# A minibinder at the surface of ribosome-binding factor A

## The starting design

The starting design is a 63-residue helical minibinder that lies against ribosome-binding factor A from the PVC group of bacteria. All structures and effects described here come from comparing computed models, and none has been measured.

Target: MSVDRLVRVNELLKREIGLSLYRVITEGDFDLSAVTITKVTVSKDLAAARVLVSIRDHEEERGQMLESLMAHRGAIQKLVSSVVVLKRTPRLHFELDTSIEEGDRVLRLLTDLDPADGGAAPADSGPGAAERPAREGG

Starting binder: SIETLKEILERFKAADKDEFKEIFQEFLDATKEAYDNGDDEDEIIDFQLEFSDFRYELLKKLN

Backbone model:
């Protein structure tokens, strides 16, 4: 499979996974607005896809939130499979993306004596952001 | 066929919200047929991306 095709598949999956979260995760106490899909990387044979998830704030709850997200993996997989058509539907693997927090922590360590603006919220208006998507399914 | 996917996408862009579910299902079915017919995979994926982008923009406008 060509590299350009893989990039397009990654982008398609990132968008549709983000949209599916709002349909699948309905718990009132789960702060879905803090969740962002930052990157999707599909394998060349379309067997698997790595899904990097950033969780803004909720530092003490982050592990539990990831576990809750992963408990819905089957439902997310099923919904994505129903709205994306590929020769093979990849199995989704969710991982926590800590790269933004690591950057902020390093900046704070480097600027202890002169605290800079404390780093950005990882708010990203890219296509993978889990903004209020449709409540209806595809 | 690629022409069919293009036609369905144009119908979706002009559709009322009551028609979205039906037209999207037509798109999914036509996409499966395009794969079965051996149409160009890159074009098929690009149409899915374009459809997904339009659906995303519509959802933002409705809220």
């Amino acid at each position: 499979m060509s590299v350009d095709r893989l990039v397009r598949v990654n982008e398609l999956l990132k968008r549709e996974i983000g949209l599916s979260l709002y349909r699948v995760i309905t718990e009132g106490d789960f702060d879905l607005s803090a969740v962002t899909i930052t990157k999707v990387t599909v394998s060349k044979d379309l067997a698997a896809a790595r899904v990097l998830v950033s969780i803004r704030d909720h530092e003490e709850e982050r592990g539990q939130m990831l576990e809750s997200l992963m408990a819905h993996r089957g439902a997310i997989q099923k919904l994505v499979s129903s709205v994306v058509v590929l020769k093979r539907t990849p199995r989704l693997h969710f991982e926590l993306d800590t790269s933004i927090e690591e950057g902020d922590r390093v900046l704070r360590l480097l600027t202890d004596l002169d605290p800079a603006d404390g780093g950005a919220a990882p708010a990203d208006s890219g296509p993978g952001a889990a903004e209020r998507p449709a409540r209806e399914g595809g | 066929s690629i022409e069919t996917l293009k036609e369905i996408l144009e119908r979706f862009k002009a559709a009322d919200k009551d028609e979205f579910k039906e037209i999207f299902q037509e798109f999914l079915d036509a996409t499966k047929e395009a794969y079965d017919n051996g149409d160009d995979e890159d074009e098929i994926i690009d149409f899915q991306l374009e459809f997904s982008d339009f659906r995303y923009e519509l959802l933002k406008k409705l809220n």

Binder helix 2 covers a small hydrophobic patch. Its F24, L28, T31, K32 and Y35 rest on target V83 and V85, with Y35 also reaching target L86 and K87. Binder Y35 and Q48 both hydrogen-bond to the backbone of target V85.

Binder helix 3 runs along a highly charged target helix. Its E41, D42, D46, D53 and R55 form salt bridges among the target's R5, R8, R15, E16 and K87. Between them, binder I45, L49 and Y56 pack along a strip that includes target V9, L12 and L19.

Each mutant is compared with the parent, the best design so far, and its swaps are kept only if it becomes the new parent. Swaps always refer to binder residues.

## The salt bridges and the valine patch

Scoring R55T with N63E suggests poorer binding to the target. R55, on helix 3, pairs with target E16, whereas the short, neutral threonine holds no steady contact. Terminal residue 63 stays off the target in both forms, so the lost salt bridge is the likelier cause.

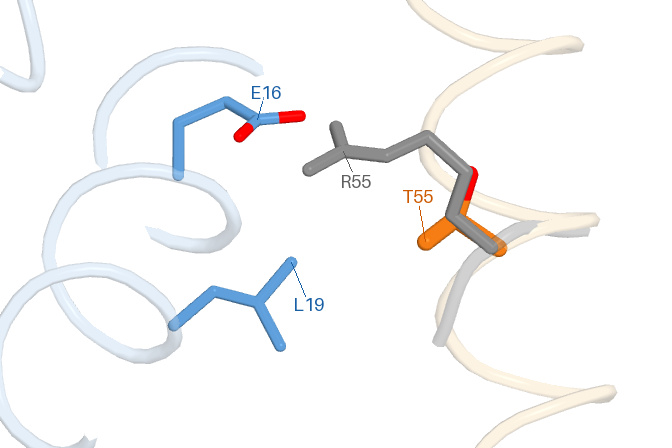
R55T near target E16 and L19, with the old side chain in gray, the new one in orange and target residues in blue. Throughout, dashed lines are the polar contacts of just the one model drawn; the text counts only contacts that most of the models share.

For the mutant Y56F, L59V, predicted affinity is similar to the parent's. Phenylalanine packs on target L19 as tyrosine does, and valine at 59 only grazes that leucine, like the residue it replaces. The tyrosine hydroxyl seems dispensable.

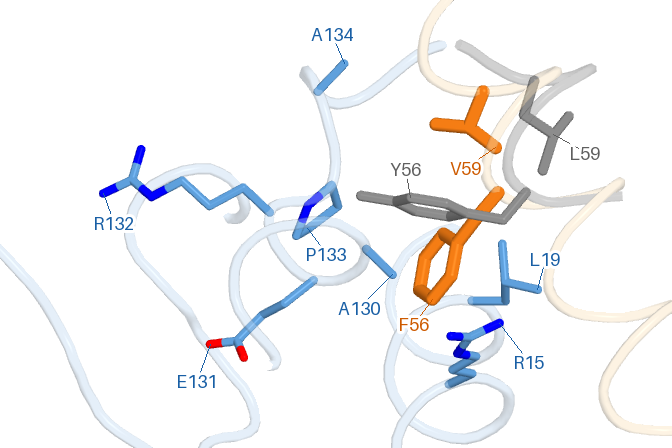
Y56F and L59V with target R15, L19 and A130 to A134.

Bearing E41N, the binder is expected to bind less strongly. E41, at the start of helix 3, packs against and forms salt bridges with target R5 and K87. Asparagine, shorter and uncharged, merely brushes that arginine, which suggests that charge, reach or both matter here.

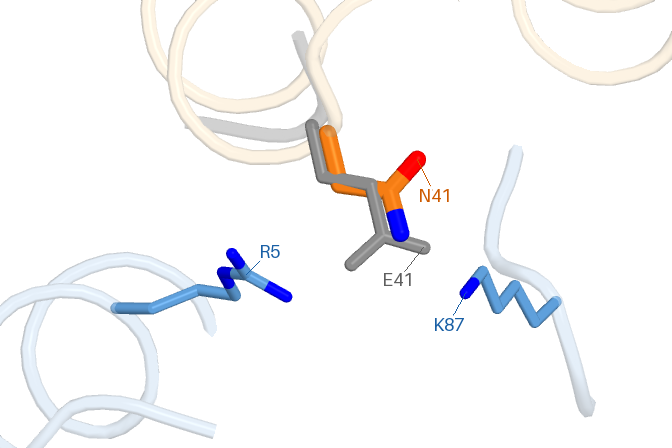
E41N with target R5 and K87.

Carrying F24Y, the modelled complex appears less stable than the parent's. The ring still packs on target V83, and its new hydroxyl hydrogen-bonds to that residue's backbone. The contacts do not explain the decline, though stripping water from the hydroxyl may cost more than the bond returns.

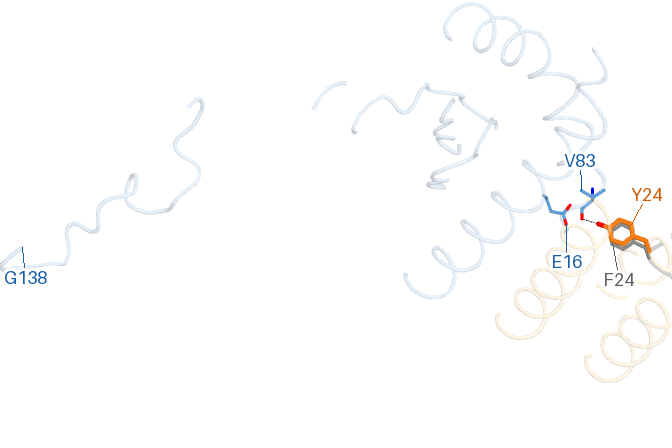
F24Y with target E16, V83 and G138.

Scoring E41K, L49W and D53A together points to weaker binding. Lysine gives up both salt bridges at 41 and puts a positive charge near target K87, while alanine at 53 loses the bridge to target R15. Tryptophan at 49 extends its packing to that arginine, but binder Y35 loses touch with target L86 and K87. The charge changes are plausible culprits, and the tryptophan cannot be judged separately.

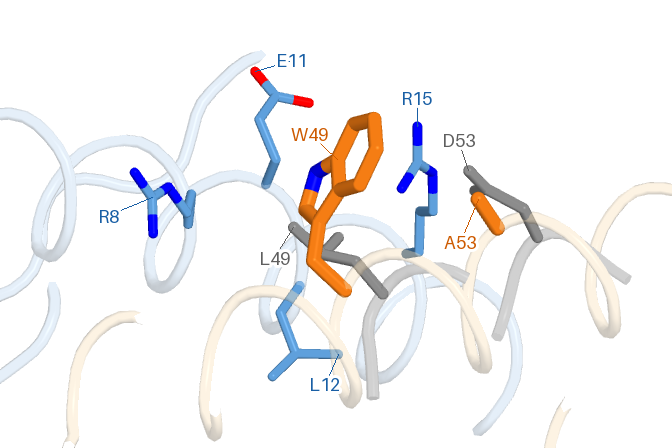
L49W and D53A with target R8, E11, L12 and R15.

With I45M, D46W and R55K, predicted affinity is far lower than the parent's. The mutant has no reliable pose, so its contacts are unknown. In the parent, I45 fits against target R5, R8 and V9, D46 pairs with target R8, and R55 with target E16. Disturbing any of these could be responsible.

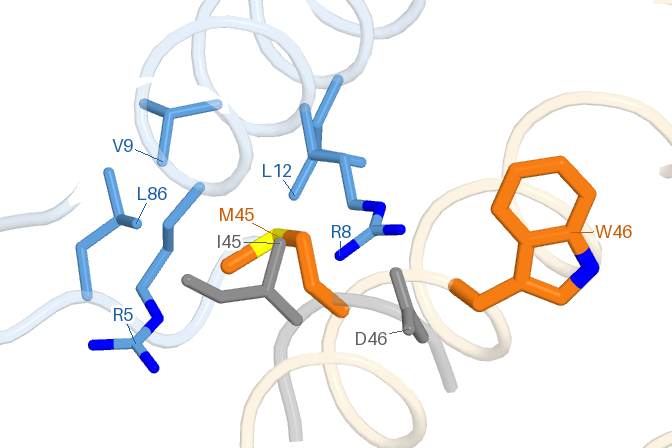
I45M and D46W with target R5, R8, V9, L12 and L86.

Bearing T31Y, the binder is predicted to bind much less strongly. T31, on helix 2, sits against target V85, and with tyrosine there the binder cannot be placed with confidence. A large ring probably has no room in a space filled by a small, branched side chain.

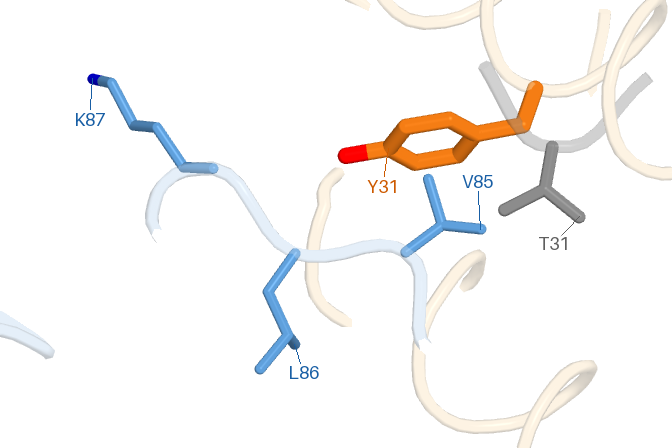
T31Y with target V85, L86 and K87.

## The two ends of helix 3 and the adjoining helix

Carrying D46S and L59H, the modelled complex appears far more stable than the parent's. Serine exchanges the salt bridge with target R8 for a hydrogen bond. Where L59 only grazes target L19, the flat histidine ring packs on both L19 and Y22 of the target. Binder S52 and R55 also gain packing, on target E16 and L19 respectively. A closer fit at this end of the helix may explain the gain, although neither swap is isolated. This mutant becomes the parent.

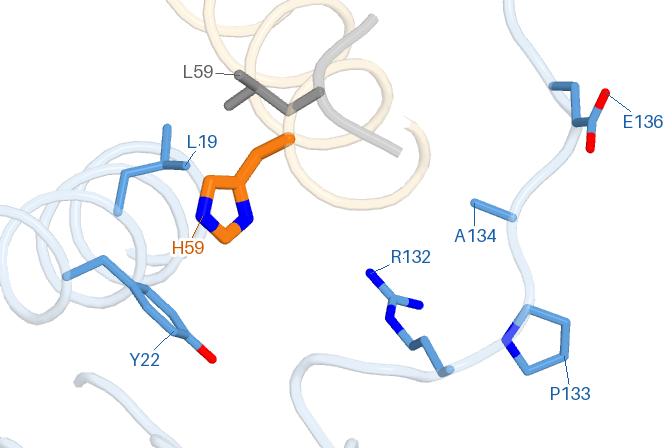
L59H with target L19, Y22 and the tail residues R132, P133, A134 and E136.

Scoring Y56V, K60P and K61H suggests much poorer binding. Tyrosine packs on target L19, while valine here only skims target R15 and L19. Positions 60 and 61 hold no steady contact before or after, yet binder S52, R55 and H59 all lose packing. Proline lacks the backbone amide hydrogen that a helix needs, so it may distort this stretch, but the swaps cannot be separated.

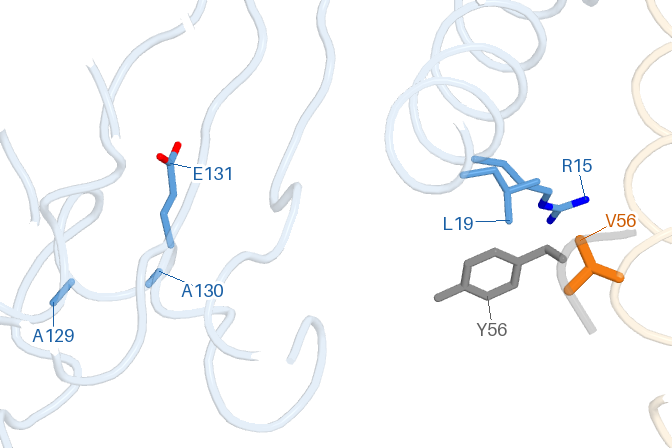
Y56V with target R15, L19 and A129 to E131.

For E41D with R55Y, computed affinity falls far below the parent's, and no dependable pose emerges. Aspartate keeps the charge facing target R5 and K87 but shortens the reach. Tyrosine removes the charge that pairs with target E16. Both swaps thus put salt bridges at risk, and either could account for the result.

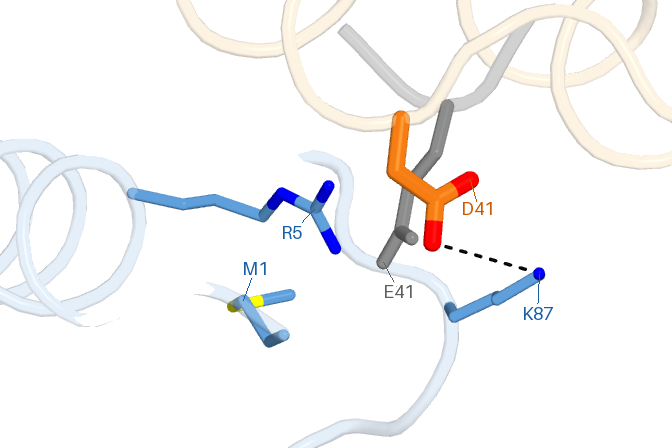
E41D with target M1, R5 and K87.

Bearing T31V, the binder is expected to bind with about the same strength. The pose shifts, but valine packs on target V85 just as threonine does. Set beside T31Y, this suggests that size matters more than the hydroxyl. The parent keeps T31.

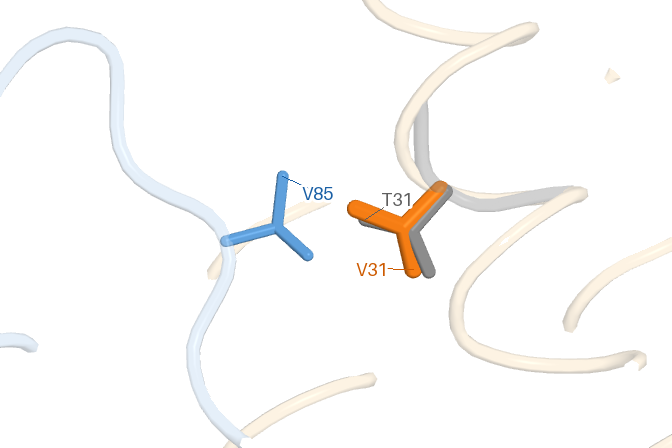
T31V with target V85, the old binder laid onto the new pose.

Carrying K60R, the modelled complex appears about as stable as the parent's. Neither side chain holds a steady contact with the target, and the swap preserves the positive charge near the end of helix 3.

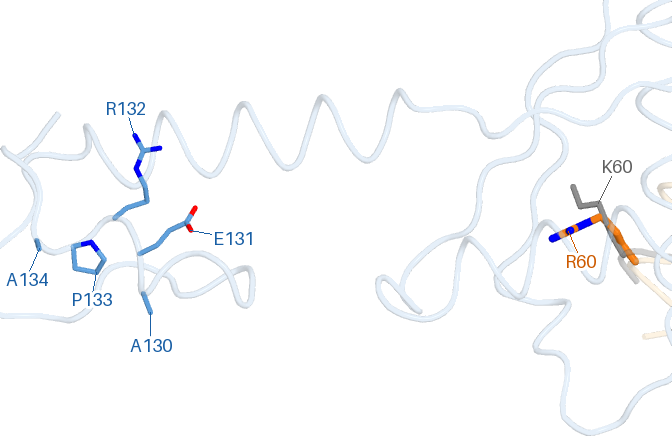
K60R with target A130 to A134.

## Helix 2 and the middle of helix 3

Scoring F24Y on the current parent suggests poorer binding, as it does on the starting design. Tyrosine again keeps the packing on target V83 and adds a hydrogen bond to its backbone. An extra hydrogen bond evidently need not improve a hydrophobic contact.

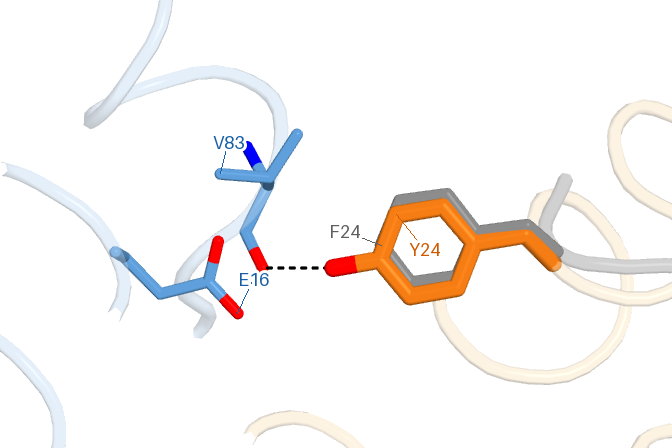
F24Y with target E16 and V83.

For S52A, predicted affinity is higher than the parent's. Serine hydrogen-bonds to and packs on target E16. Alanine gives up the bond but packs on both R15 and E16 of the target. Its methyl group probably suits the nonpolar stems of these charged residues, and alanine also favors a helix. This mutant becomes the parent.

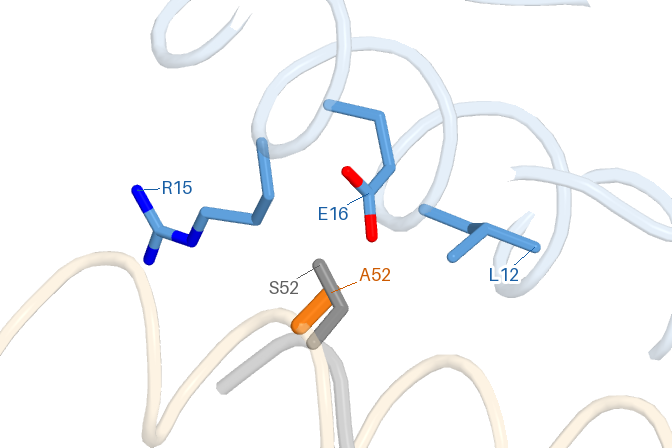
S52A with target L12, R15 and E16.

Bearing Y56D, the binder is predicted to bind far less strongly. In this parent, tyrosine packs on target R15 and L19. Aspartate forms a salt bridge with the arginine but leaves the leucine, and neighboring binder residues A52 and R55 lose their packing too. Although binder D42 gains packing on target R5, the new contacts apparently cannot replace the lost nonpolar cover.

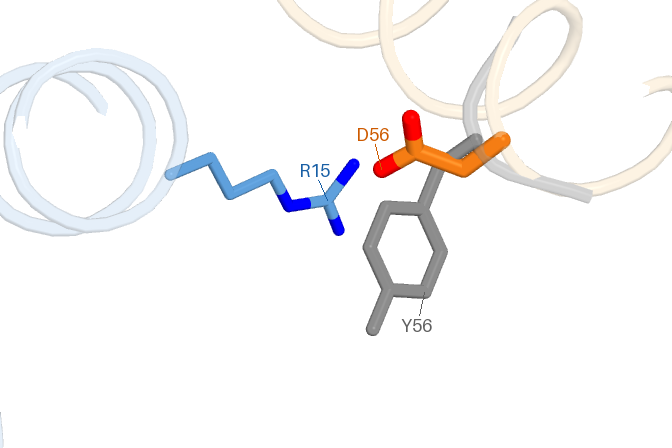
Y56D with target R15, the old binder laid onto the new pose.

Carrying L28A, D42N and A52Y, the modelled complex appears much less stable, and its pose is uncertain. The swaps trim a leucine that rests on target V83, neutralize a partner of target R5, and put a large ring where alanine fits against target R15 and E16. Crowding at 52 is plausible, but all three may contribute.

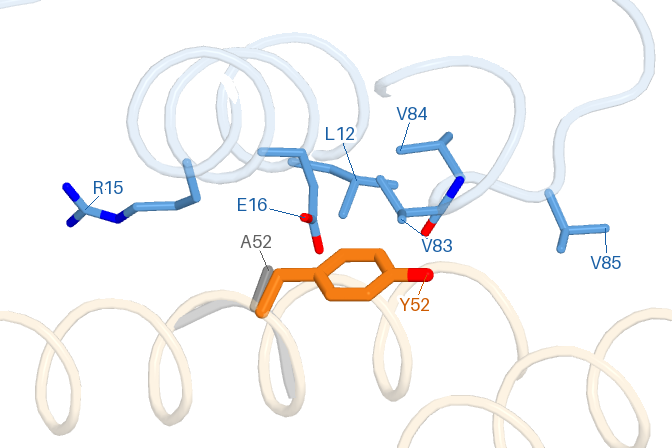
A52Y with target L12, R15, E16 and V83 to V85, the mutant laid onto the earlier design's pose.

Scoring L49R points to much weaker binding. Leucine, in the middle of helix 3, packs on target R8, E11 and L12, whereas arginine touches only the glutamate. The swap probably uncovers target L12 while bringing a positive charge to a surface already rich in arginine.

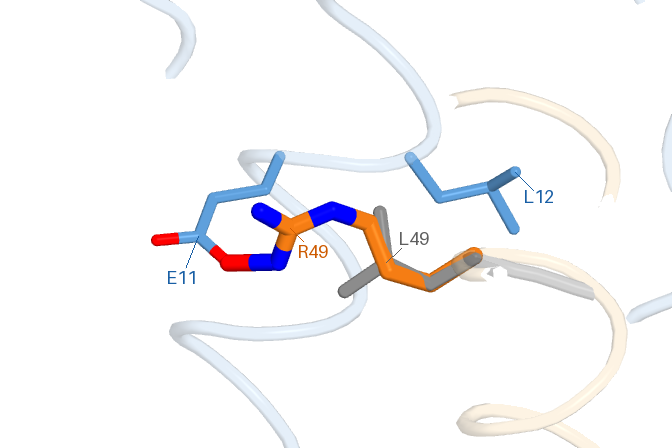
L49R with target E11 and L12, the old binder laid onto the new pose.

For S46D with Y56K, predicted affinity is far lower than the parent's. Aspartate restores the starting salt bridge and packing with target R8. Lysine keeps contact with target L19 but loses target R15, possibly through charge repulsion, and binder I45 comes away from target V9. The restored bridge does not rescue the pair, though its own effect is unresolved.

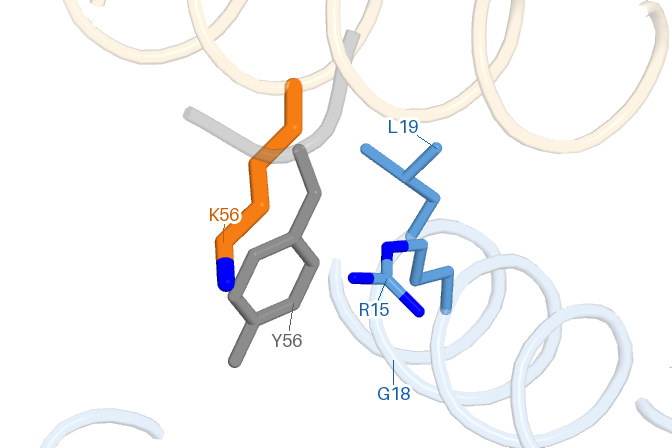
Y56K with target R15, G18 and L19.

Bearing Y35W, D53E and Y56V, the binder is predicted to bind more strongly. Tryptophan keeps the backbone hydrogen bond and packing at target V85 and spreads onto target L86 and K87, which tyrosine no longer reaches in this parent. The longer glutamate retains the salt bridge with target R15 and adds packing on it, while valine maintains contact with target R15 and L19. Binder L49 also gains packing on target R15, though E41 loses its packing on target R5.

No single swap can take the credit. Valine at 56 is clearly tolerated in this setting, which adds to the suspicion that proline harmed the earlier Y56V mutant. All three swaps are kept.

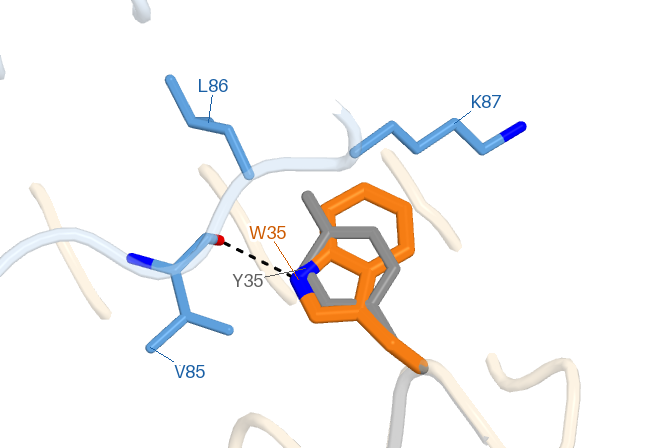
Y35W with target V85, L86 and K87, the old binder laid onto the new pose.

## The resulting complex

The best design carries Y35W, D46S, S52A, D53E, Y56V and L59H. Its interface is modelled with confidence, and it is predicted to bind far better than the starting design.

Final binder: SIETLKEILERFKAADKDEFKEIFQEFLDATKEAWDNGDDEDEIISFQLEFAEFRVELHKKLN

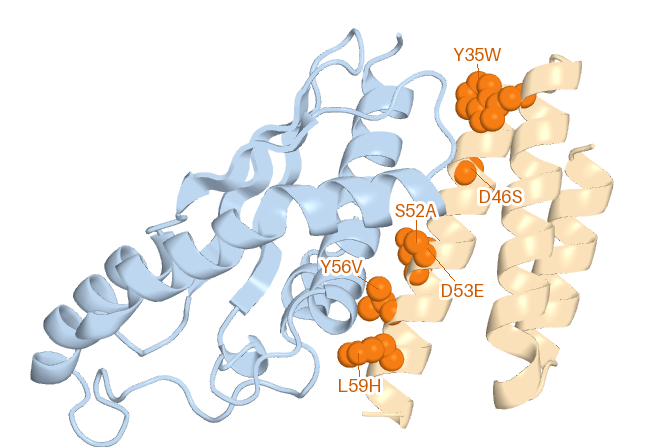
The whole final complex, with the target in pale blue, the binder in pale orange and side chains that differ from the start as orange spheres.

## What the target wants

Over target V83 to K87, the predictions favor close, mostly nonpolar packing: phenylalanine at binder position 24, a small branched residue at 31 and an aromatic residue at 35. The best design also retains L28, and its W35 and Q48 hydrogen-bond to the backbone of target V85.

Along the target helix, they favor a nonpolar strip of I45, L49, alanine at 52 and a hydrophobic residue at 56. The alanine is the only improvement traced to a single swap. Histidine at 59, reaching target L19 and Y22, and serine at 46, bonding to target R8, are supported as a pair.

Around that strip, the predictions favor complementary charges: glutamate at 41 for target R5 and K87, an acid at 53 for target R15, and arginine at 55 for target E16. The evidence is most direct at 41.

They disfavor tyrosine at 24 or 31, asparagine at 41, arginine at 49 and aspartate at 56. With less certainty, they also argue against lysine at 41 or 56, bulk at 52 and proline within helix 3. On this surface, a new hydrogen bond or salt bridge is not expected to repay the loss of good packing.